Fitting a nanobody to phosphoglycolate phosphatase

An aspartate offers its negative charge from a surface loop of our target, a phosphoglycolate phosphatase from Gammaproteobacteria. Nearby lie a short strand and a helical stretch bearing a glutamate, a proline and a histidine. Our binder is a nanobody modeled against this patch. All structures and effects on binding here are computed, and none has been tested by experiment.

The target sequence: MLGKPKGILFDLDGTLLDTARDLGNALNWVLSCHQQPTCEYEVYRNIASDGSQGLLEIGFGQRLAQFDLDTLKAQFLARYEQQICIDTVSFDGVTTLIDGLNSANIPWGIVTNKPQWLTELLLPHFTEFDACKVVVSGDTLAKRKPHPLPLTYAADVIDIAPEHIWYIGDAKRDIDAAKAANMTSVVANYGYIGPEHQASSWNADLYIDQPQTILQHL

The starting nanobody: QVQLQESGGGLEQAGDSLRLSCAASGLNLIFAKMGWFRQAPGKEREFVAYIRMNRGSTYYTNSVKGRFTISRDNAKNTVYLQMNSLKPEDTAVYYCARIASTRPDELLKRAAYWGQGTQVTVSS

The predicted pose of the binder on its target:
């Protein structure tokens, strides 16, 4: 039986923000610069949370070995930086959820593997996140998800014991990190999850289809 | 719930200096981009400068580069505009706002939490 959360932490890509199209556009720009076929949204959507490495792997496929990966990553990140928030929006229901948390005085924060410099460029576009209490990026600390350190660090910042915190994410690394941090683990089914992920096998404490479902547990 | 309050405006002579303050209340805006705008009599409001509260990086409109400095104090949730070498053309009501875009043509359109403004008058 789930206790009520006293604090909530969120992944960013695929949980709060629908970033896949901007990431895919950067991938497709890099592909085009190297005279490679572009990648369809349906192909890259469910890998979007894996960052430049995962996107380049899916876009280039076996051809990736023909290119210098560090060069492609630099091109990808430079392009994404230039086009950081063209199509990125909050997922449906996220604004409702965040407004509800703020009204209930439940502290919340963001723990993402996204690099800090990109996170800092992206977040200002979203005034609905201005009440955020903590942001931990992929390179903020010595360890990243699935290691629990980013989550336990964020718990200390918001001053809530981990057993009273829920962590919401769309990847197995998120659920593994939450379990290792002794937090309630929640899968964002609406995120970047496809059948190949078999998310039911992650053994999370809760699976949500809409962000605002969390408000029912307050 | 966020409120921005500008202060520090006044009457100055050309060549003088003045420091404006913008205090935020209601929320800590440590992950926000905060900016100054100004509106001269009979003119449209225009962008002056912004700062990223978390890392301190700044951006200025060309007419104020080298004369104005934007800064912040995150402990006080406050943004400052140091205005040196004032010119009569700097006469305006100065407004503080939270900026939600990085595109130059959207800085004004996507600004939020506008304060009431503070008058700066520069005589020749």
């Amino acid at each position: 039986m789930l206790g009520k959360p006293k604090g909530i932490l969120f992944d960013l890509d695929g949980t709060l923000l629908d970033t896949a199209r901007d990431l895919g556009n950067a991938l497709n720009w890099v592909l085009s610069c190297h005279q490679q076929p572009t990648c369809e949204y349906e192909v890259y959507r469910n890998i979007a949370s894996d960052g430049s490495q995962g996107l380049l792997e899916i876009g280039f496929g076996q051809r990736l070995a023909q290119f210098d990966l560090d060069t492609l990553k630099a091109q990808f990140l430079a392009r994404y930086e230039q086009q950081i928030c063209i199509d990125t929006v909050s997922f449906d229901g996220v604004t409702t959820l965040i407004d509800g948390l703020n009204s209930a005085n439940i502290p919340w924060g963001i723990v993402t593997n996204k690099p800090q410099w990109l996170t800092e460029l992206l977040l200002p576009h979203f005034t609905e996140f201005d009440a955020c209490k903590v942001v931990v990026s992929g390179d903020t600390l010595a360890k990243r998800k699935p290691h629990p350190l980013p989550l336990t660090y964020a718990a200390d910042v918001i001053d809530i014991a981990p057993e009273h915190i829920w962590y919401i994410g769309d990847a197995k690394r998120d659920i593994d990190a939450a379990k290792a941090a002794n937090m309630t683990s929640v899968v964002a089914n609406y995120g970047y999850i496809g059948p190949e992920h078999q998310a039911s096998s992650w053994n999370a404490d809760l699976y949500i289809d809409q962000p605002q479902t969390i408000l029912q547990h307050l | 719930q966020v409120q921005l309050q500008e202060s520090g405006g006044g009457l100055e002579q050309a060549g003088d200096s003045l420091r404006l303050s913008c205090a935020a209340s209601g929320l800590n805006l440590i992950f926000a981009k905060m900016g100054w705008f100004r509106q001269a009599p009979g003119k449209e409001r225009e962008f002056v400068a912004y700062i990223r509260m978390n890392r301190g990086s700044t951006y200025y409109t060309n007419s104020v580069k080298g004369r104005f400095t934007i800064s912040r104090d995150n402990a006080k949730n406050t943004v400052y505009l140091q205005m040196n070498s004032l010119k009569p053309e700097d006469t305006a009501v100065y407004y503080c706002a939270r900026i939600a875009s990085t595109r130059p043509d959207e800085l004004l359109k996507r600004a939020a939490y506008w304060g009431q403004g503070t008058q700066v008058t520069v005589s020749s």

Numbering runs sequentially along each chain, without an antibody scheme. The target's aspartate is Asp130, and the nanobody reaches the site with its three binding loops, CDR1, CDR2 and CDR3. Each mutant is built on the running best, initially the starting design, and compared with it.

Would you expect phenylalanine 31 to tryptophan, with arginine 98 to tyrosine, to help the binder engage? No, predicted engagement is far worse, and the mutant finds no reliable placement. In CDR1, Phe31 rests on the target's Val134 and Val135. In CDR3, Arg98 forms a salt bridge with target Asp130, hydrogen-bonds to the Pro124 backbone and lies against Pro124 and Thr127. Tyrosine cannot supply that charge, though either mutation could be responsible.

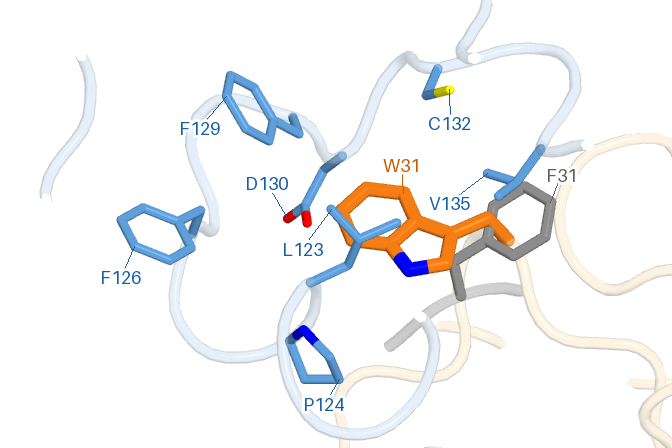
Phenylalanine 31 to tryptophan near target Leu123, Cys132 and Val135, with the old side chain gray, the new one orange and target residues blue. In every panel, a dashed line is a polar contact in that particular model; a bond that most other predictions lack is treated as absent in the text.

Does the binder gain or lose affinity with alanine 100 to isoleucine and tyrosine 113 to arginine? It is predicted to lose a great deal, and its position becomes uncertain. In CDR3, Ala100 touches the target's His125 and hydrogen-bonds to it through its own backbone, while Tyr113 hydrogen-bonds to target Asp130. Crowding by isoleucine and loss of the tyrosine are both plausible causes.

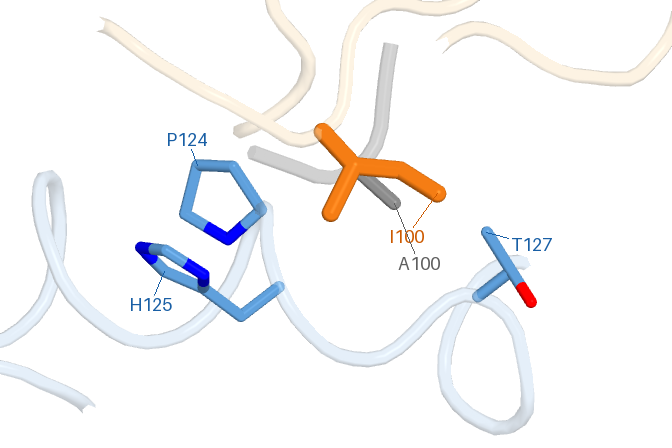
Alanine 100 to isoleucine beside target Pro124, His125 and Thr127.

Does arginine 52 to isoleucine make the nanobody bind more tightly? No, predicted binding is essentially unchanged, so Arg52 stays. This CDR2 residue only grazes the target's Glu120, Leu121 and Pro124, and isoleucine makes no lasting contact. There seems to be little to lose in this arrangement.

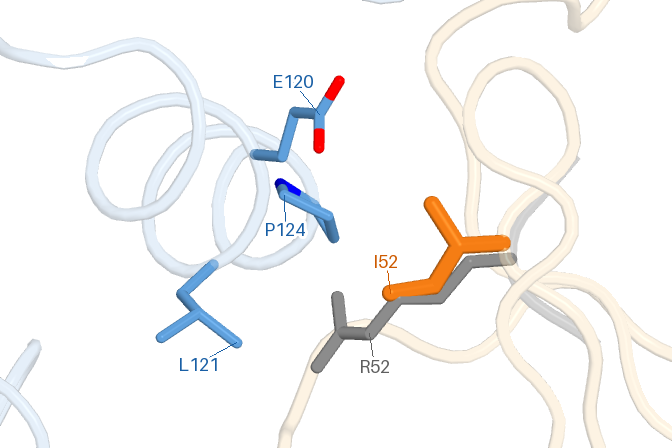
Arginine 52 to isoleucine near target Glu120, Leu121 and Pro124.

Could arginine 98 to histidine, with tyrosine 113 to lysine, cost the binder some grip? Yes, the modeled grip loosens greatly, leaving no dependable binding arrangement. Both original residues bond to the target's Asp130. Histidine is shorter than arginine and mostly neutral, and a positive lysine at 113 does not rescue the pair.

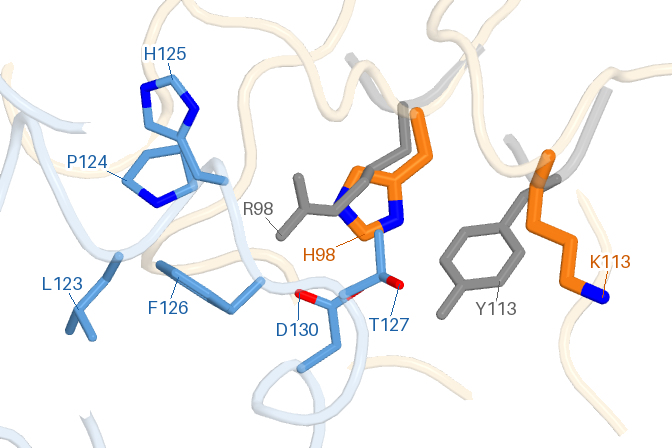
Arginine 98 to histidine and tyrosine 113 to lysine, overlaid on the earlier pose near target Pro124, Thr127 and Asp130.

Would arginine 98 to asparagine alone strengthen the grip? No, it is predicted to weaken it severely, and the nanobody has no clear placement. This isolates Arg98. Asparagine can donate hydrogen bonds, but probably lacks the reach and charge to link the target's Pro124 backbone with Asp130.

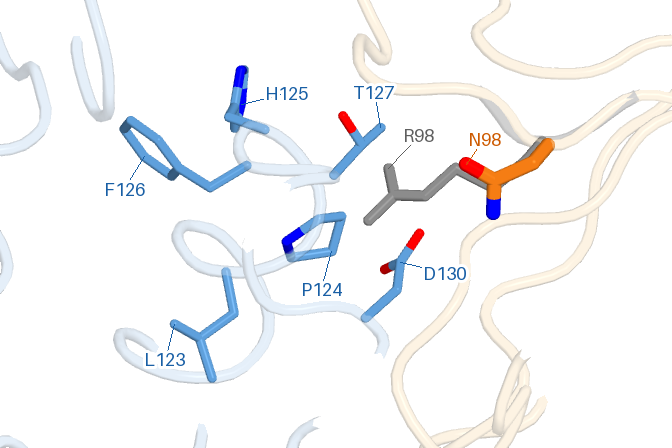
Arginine 98 to asparagine, overlaid on the earlier pose near target Pro124, Thr127 and Asp130.

With tyrosine 113 to aspartate, would the binder hold on more firmly? No, far less firmly in the prediction, again without a trustworthy arrangement. Aspartate cannot reproduce the tyrosine's hydrogen bond to target Asp130 and might repel that residue. Mutants with positive residues here also fare badly, albeit alongside other mutations, so losing the tyrosine itself may be the common problem.

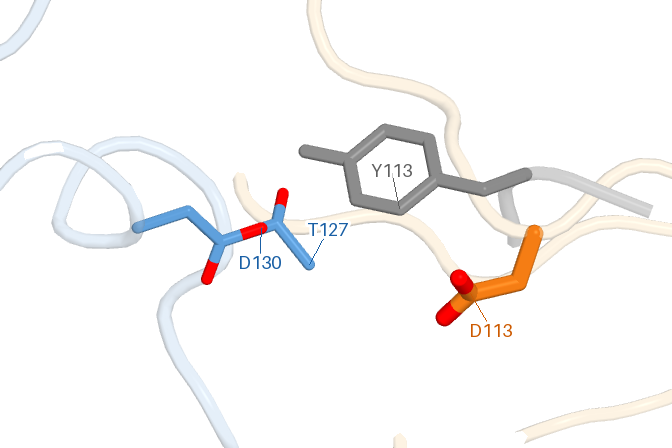
Tyrosine 113 to aspartate beside target Thr127 and Asp130.

Would you expect phenylalanine 31 to methionine, with asparagine 54 to serine, to help engagement? Yes, it should help, and this mutant becomes the running best. Where Phe31 meets the target's Val134 and Val135, Met31 lies against Thr119, Glu120 and Leu123. In CDR2, Ser54 still touches target Glu120 but lacks the asparagine's hydrogen bond to it. Flexible, nonpolar methionine may suit the helix surface, although the two effects cannot be separated.

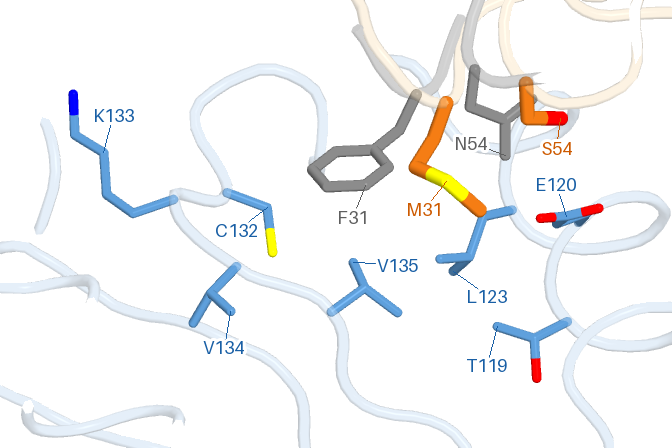
Phenylalanine 31 to methionine and asparagine 54 to serine, with target Thr119, Glu120, Leu123, Val134 and Val135.

Is affinity gained or lost with isoleucine 99 to leucine and alanine 100 to tyrosine? Much is lost in the model, which cannot place the mutant reliably. Ile99 only brushes the target's Pro124, while Ala100 sits against His125 with a backbone hydrogen bond. The bulky tyrosine is the likelier culprit, but it is not tested alone.

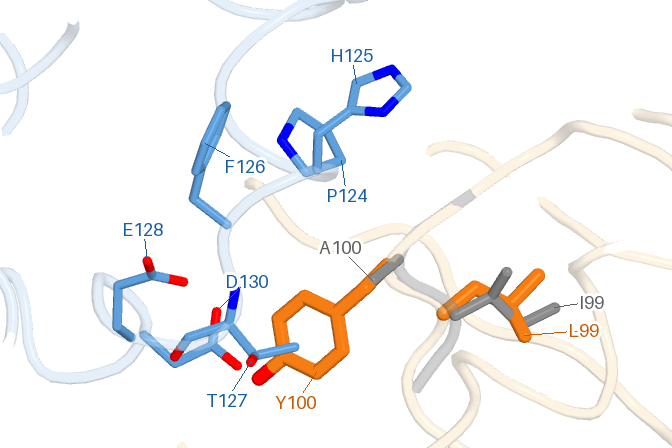
Isoleucine 99 to leucine and alanine 100 to tyrosine, overlaid on the earlier pose near target Pro124, His125 and Thr127.

Does lysine 33 to isoleucine give tighter binding than the running best? Yes, predicted binding is tighter, and the mutation is kept. Lys33 in CDR1 hardly meets the target's Pro124, whereas isoleucine settles against it. A branched hydrocarbon is a natural partner for proline's nonpolar ring, which apparently outweighs losing the backbone hydrogen bond from binder Ala100 to target His125.

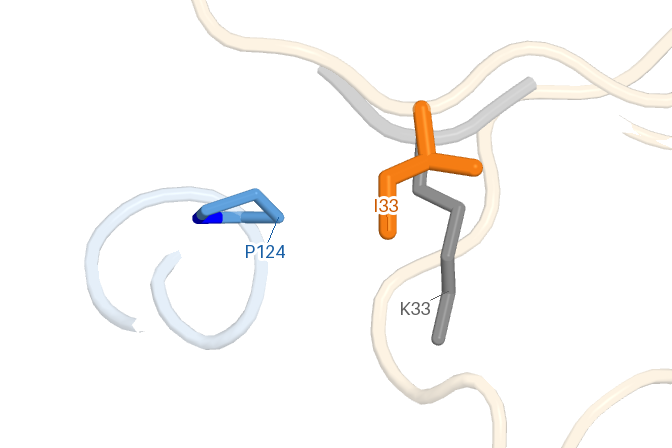
Lysine 33 to isoleucine beside target Pro124.

Could alanine 100 to aspartate loosen the grip? Yes, the predicted loss is large, and no convincing arrangement emerges. Ala100 now only skims the target's Pro124 and His125, so its contacts alone do not explain this. Isoleucine, tyrosine and aspartate are all bigger than alanine, which suggests that space here is tight.

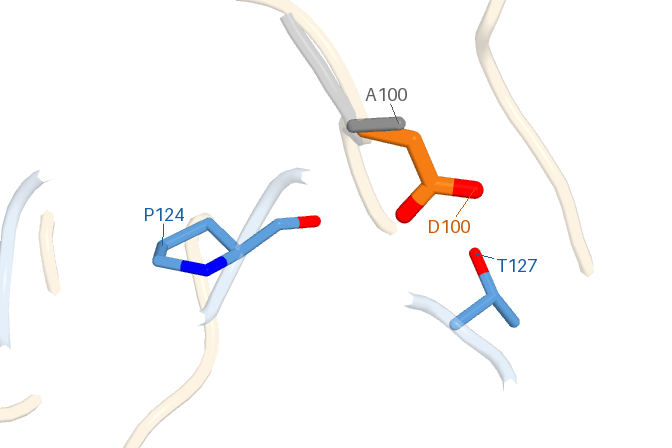
Alanine 100 to aspartate, overlaid on the earlier pose near target Pro124 and Thr127.

Would arginine 98 to phenylalanine, with arginine 103 to tryptophan, strengthen binding? No, computed binding is far weaker and the placement is unresolved. Arg103 in CDR3 has only a glancing contact with target Ile86. Arg98 has its salt bridge and hydrogen bond, and phenylalanine can make neither, so earlier results point to that mutation as the likely cause.

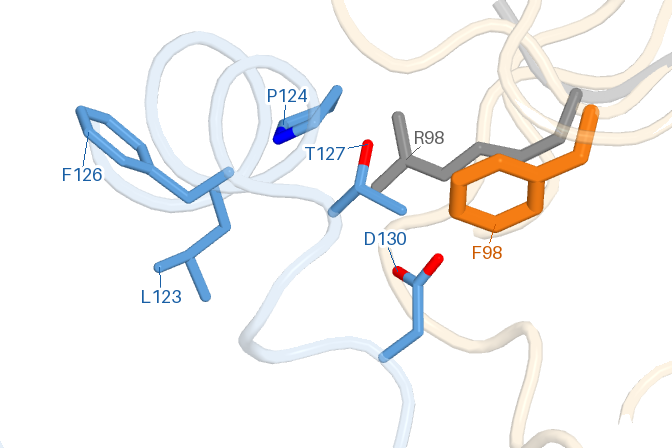
Arginine 98 to phenylalanine, overlaid on the earlier pose near target Pro124, Thr127 and Asp130.

Given arginine 55 to tyrosine and serine 101 to asparagine, would the binder hold more firmly? No, the modeled hold is much weaker. Arg55 in CDR2 forms a salt bridge with the target's Glu120, while tyrosine merely brushes Glu120 and Leu121. Position 101 in CDR3 grazes target His125 either way, making the lost charge pair the more plausible explanation.

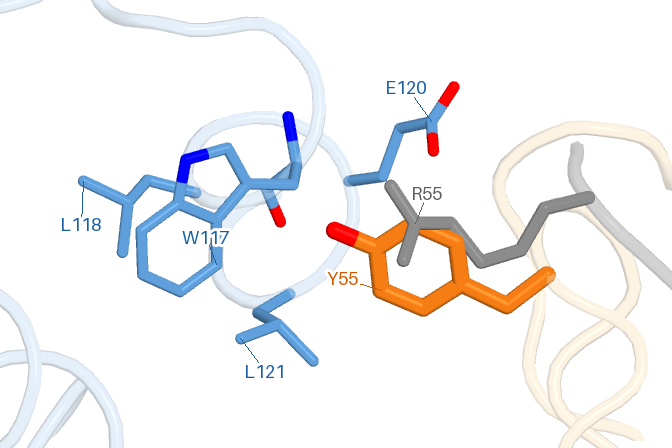
Arginine 55 to tyrosine near target Glu120 and Leu121.

Would you expect leucine 27 to phenylalanine, with arginine 52 to proline, to aid engagement? No, it should hinder it badly. In CDR1, Leu27 touches the target's Asp130 and Ala131, and phenylalanine keeps only Asp130. Arg52 by now hydrogen-bonds to the target's Glu120 backbone, which proline cannot do. Binder Arg55 also loses its salt bridge, and new contacts, including some with target Cys132, do not appear to compensate. Either mutation could drive this rearrangement.

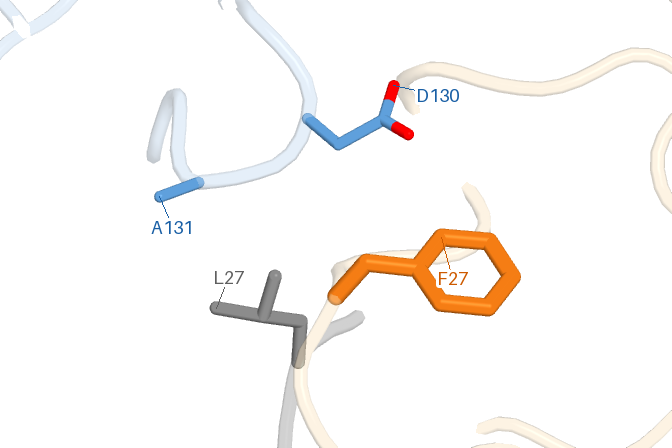
Leucine 27 to phenylalanine beside target Asp130 and Ala131.

Does affinity rise or fall with asparagine 28 to threonine and aspartate 105 to glutamate? It is predicted to rise, and both mutations join the running best. Position 28 in CDR1 only skims the target's Asp130 before and after, and position 105 in CDR3 has no consistent contact. Binder Ile30 newly touches target Lys133, but the mutated residues' own contacts do not explain the gain.

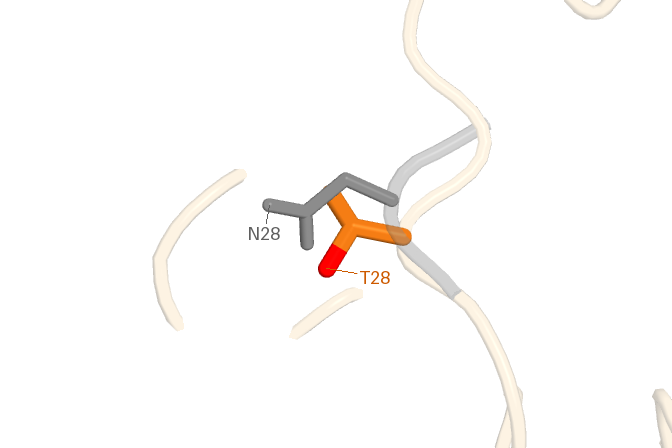
Asparagine 28 to threonine, with no target residue close enough to be drawn.

On this background, does arginine 52 to isoleucine tighten binding? No, predicted binding is weaker. Isoleucine gives up the hydrogen bond to the target's Glu120 backbone. Binder Ile30 loses its contact with Lys133, and binder Arg110 and Ala100, whose backbone bond had returned, lose hydrogen bonds to target His125. The same mutation was neutral earlier, probably because Arg52 then had no such bond to lose.

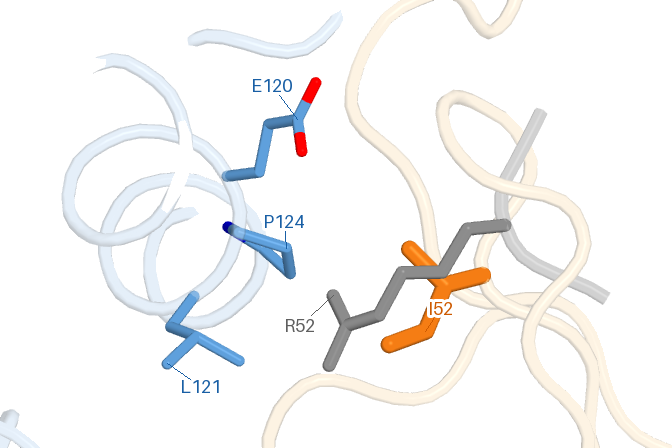
Arginine 52 to isoleucine, shown with target Glu120, Leu121 and Pro124.

Could serine 54 to tyrosine cost the binder some grip? No, the modeled grip tightens, and the mutation is kept. Ser54 has come to hydrogen-bond with the target's Glu120, whereas the longer tyrosine reaches Gln116, resting against it and hydrogen-bonding to it. Binder Thr28 gains hydrogen bonds to the backbone of target Asp130, Ala131 and Cys132, while Leu27 and Ile30 shed some contacts. The benefit may come from both the added reach and this resettling of CDR1.

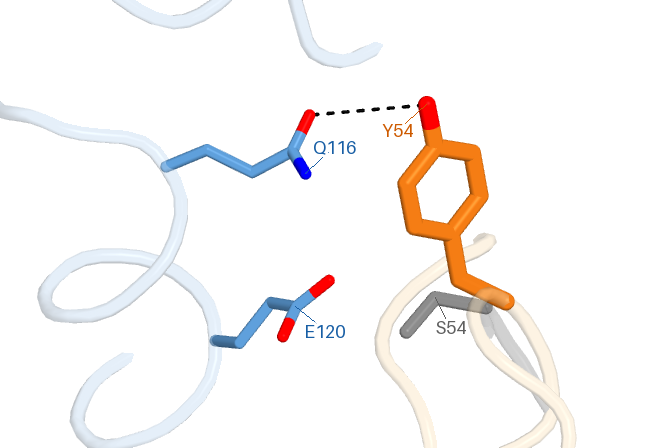
Serine 54 to tyrosine beside target Gln116 and Glu120.

That mutant is the best design overall, with a confidently modeled interface and far better predicted binding than the start. It carries Thr28, Met31, Ile33, Tyr54 and Glu105.

Its sequence: QVQLQESGGGLEQAGDSLRLSCAASGLTLIMAIMGWFRQAPGKEREFVAYIRMYRGSTYYTNSVKGRFTISRDNAKNTVYLQMNSLKPEDTAVYYCARIASTRPEELLKRAAYWGQGTQVTVSS

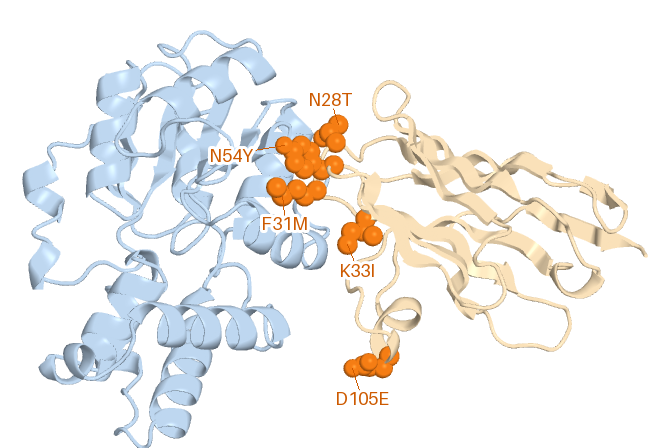
The whole final complex, with the target pale blue, the binder pale orange and side chains that differ from the start as orange spheres.

So what does this target want? The predictions favor arginine at binder position 98, spanning the target's Asp130 and Pro124 backbone, and tyrosine at 113, which ends up against target Thr127. Around the target's Glu120, they favor Arg55 for the charge and Arg52 for the backbone, with Tyr54 reaching Gln116. Position 100 appears to need a small residue beside target His125, which binder Arg110 also hydrogen-bonds to.

In CDR1, the predictions favor nonpolar side chains: Ile33 on the target's Pro124, and Met31, introduced as part of a pair, against Thr119, Glu120 and Val135. Binder Thr28 and Leu29 hydrogen-bond along the target backbone from Asp130 to Cys132. The models argue against replacing Arg98, putting a charge at 113, enlarging Ala100 or giving up the bonds from Arg52 and Arg55 to target Glu120.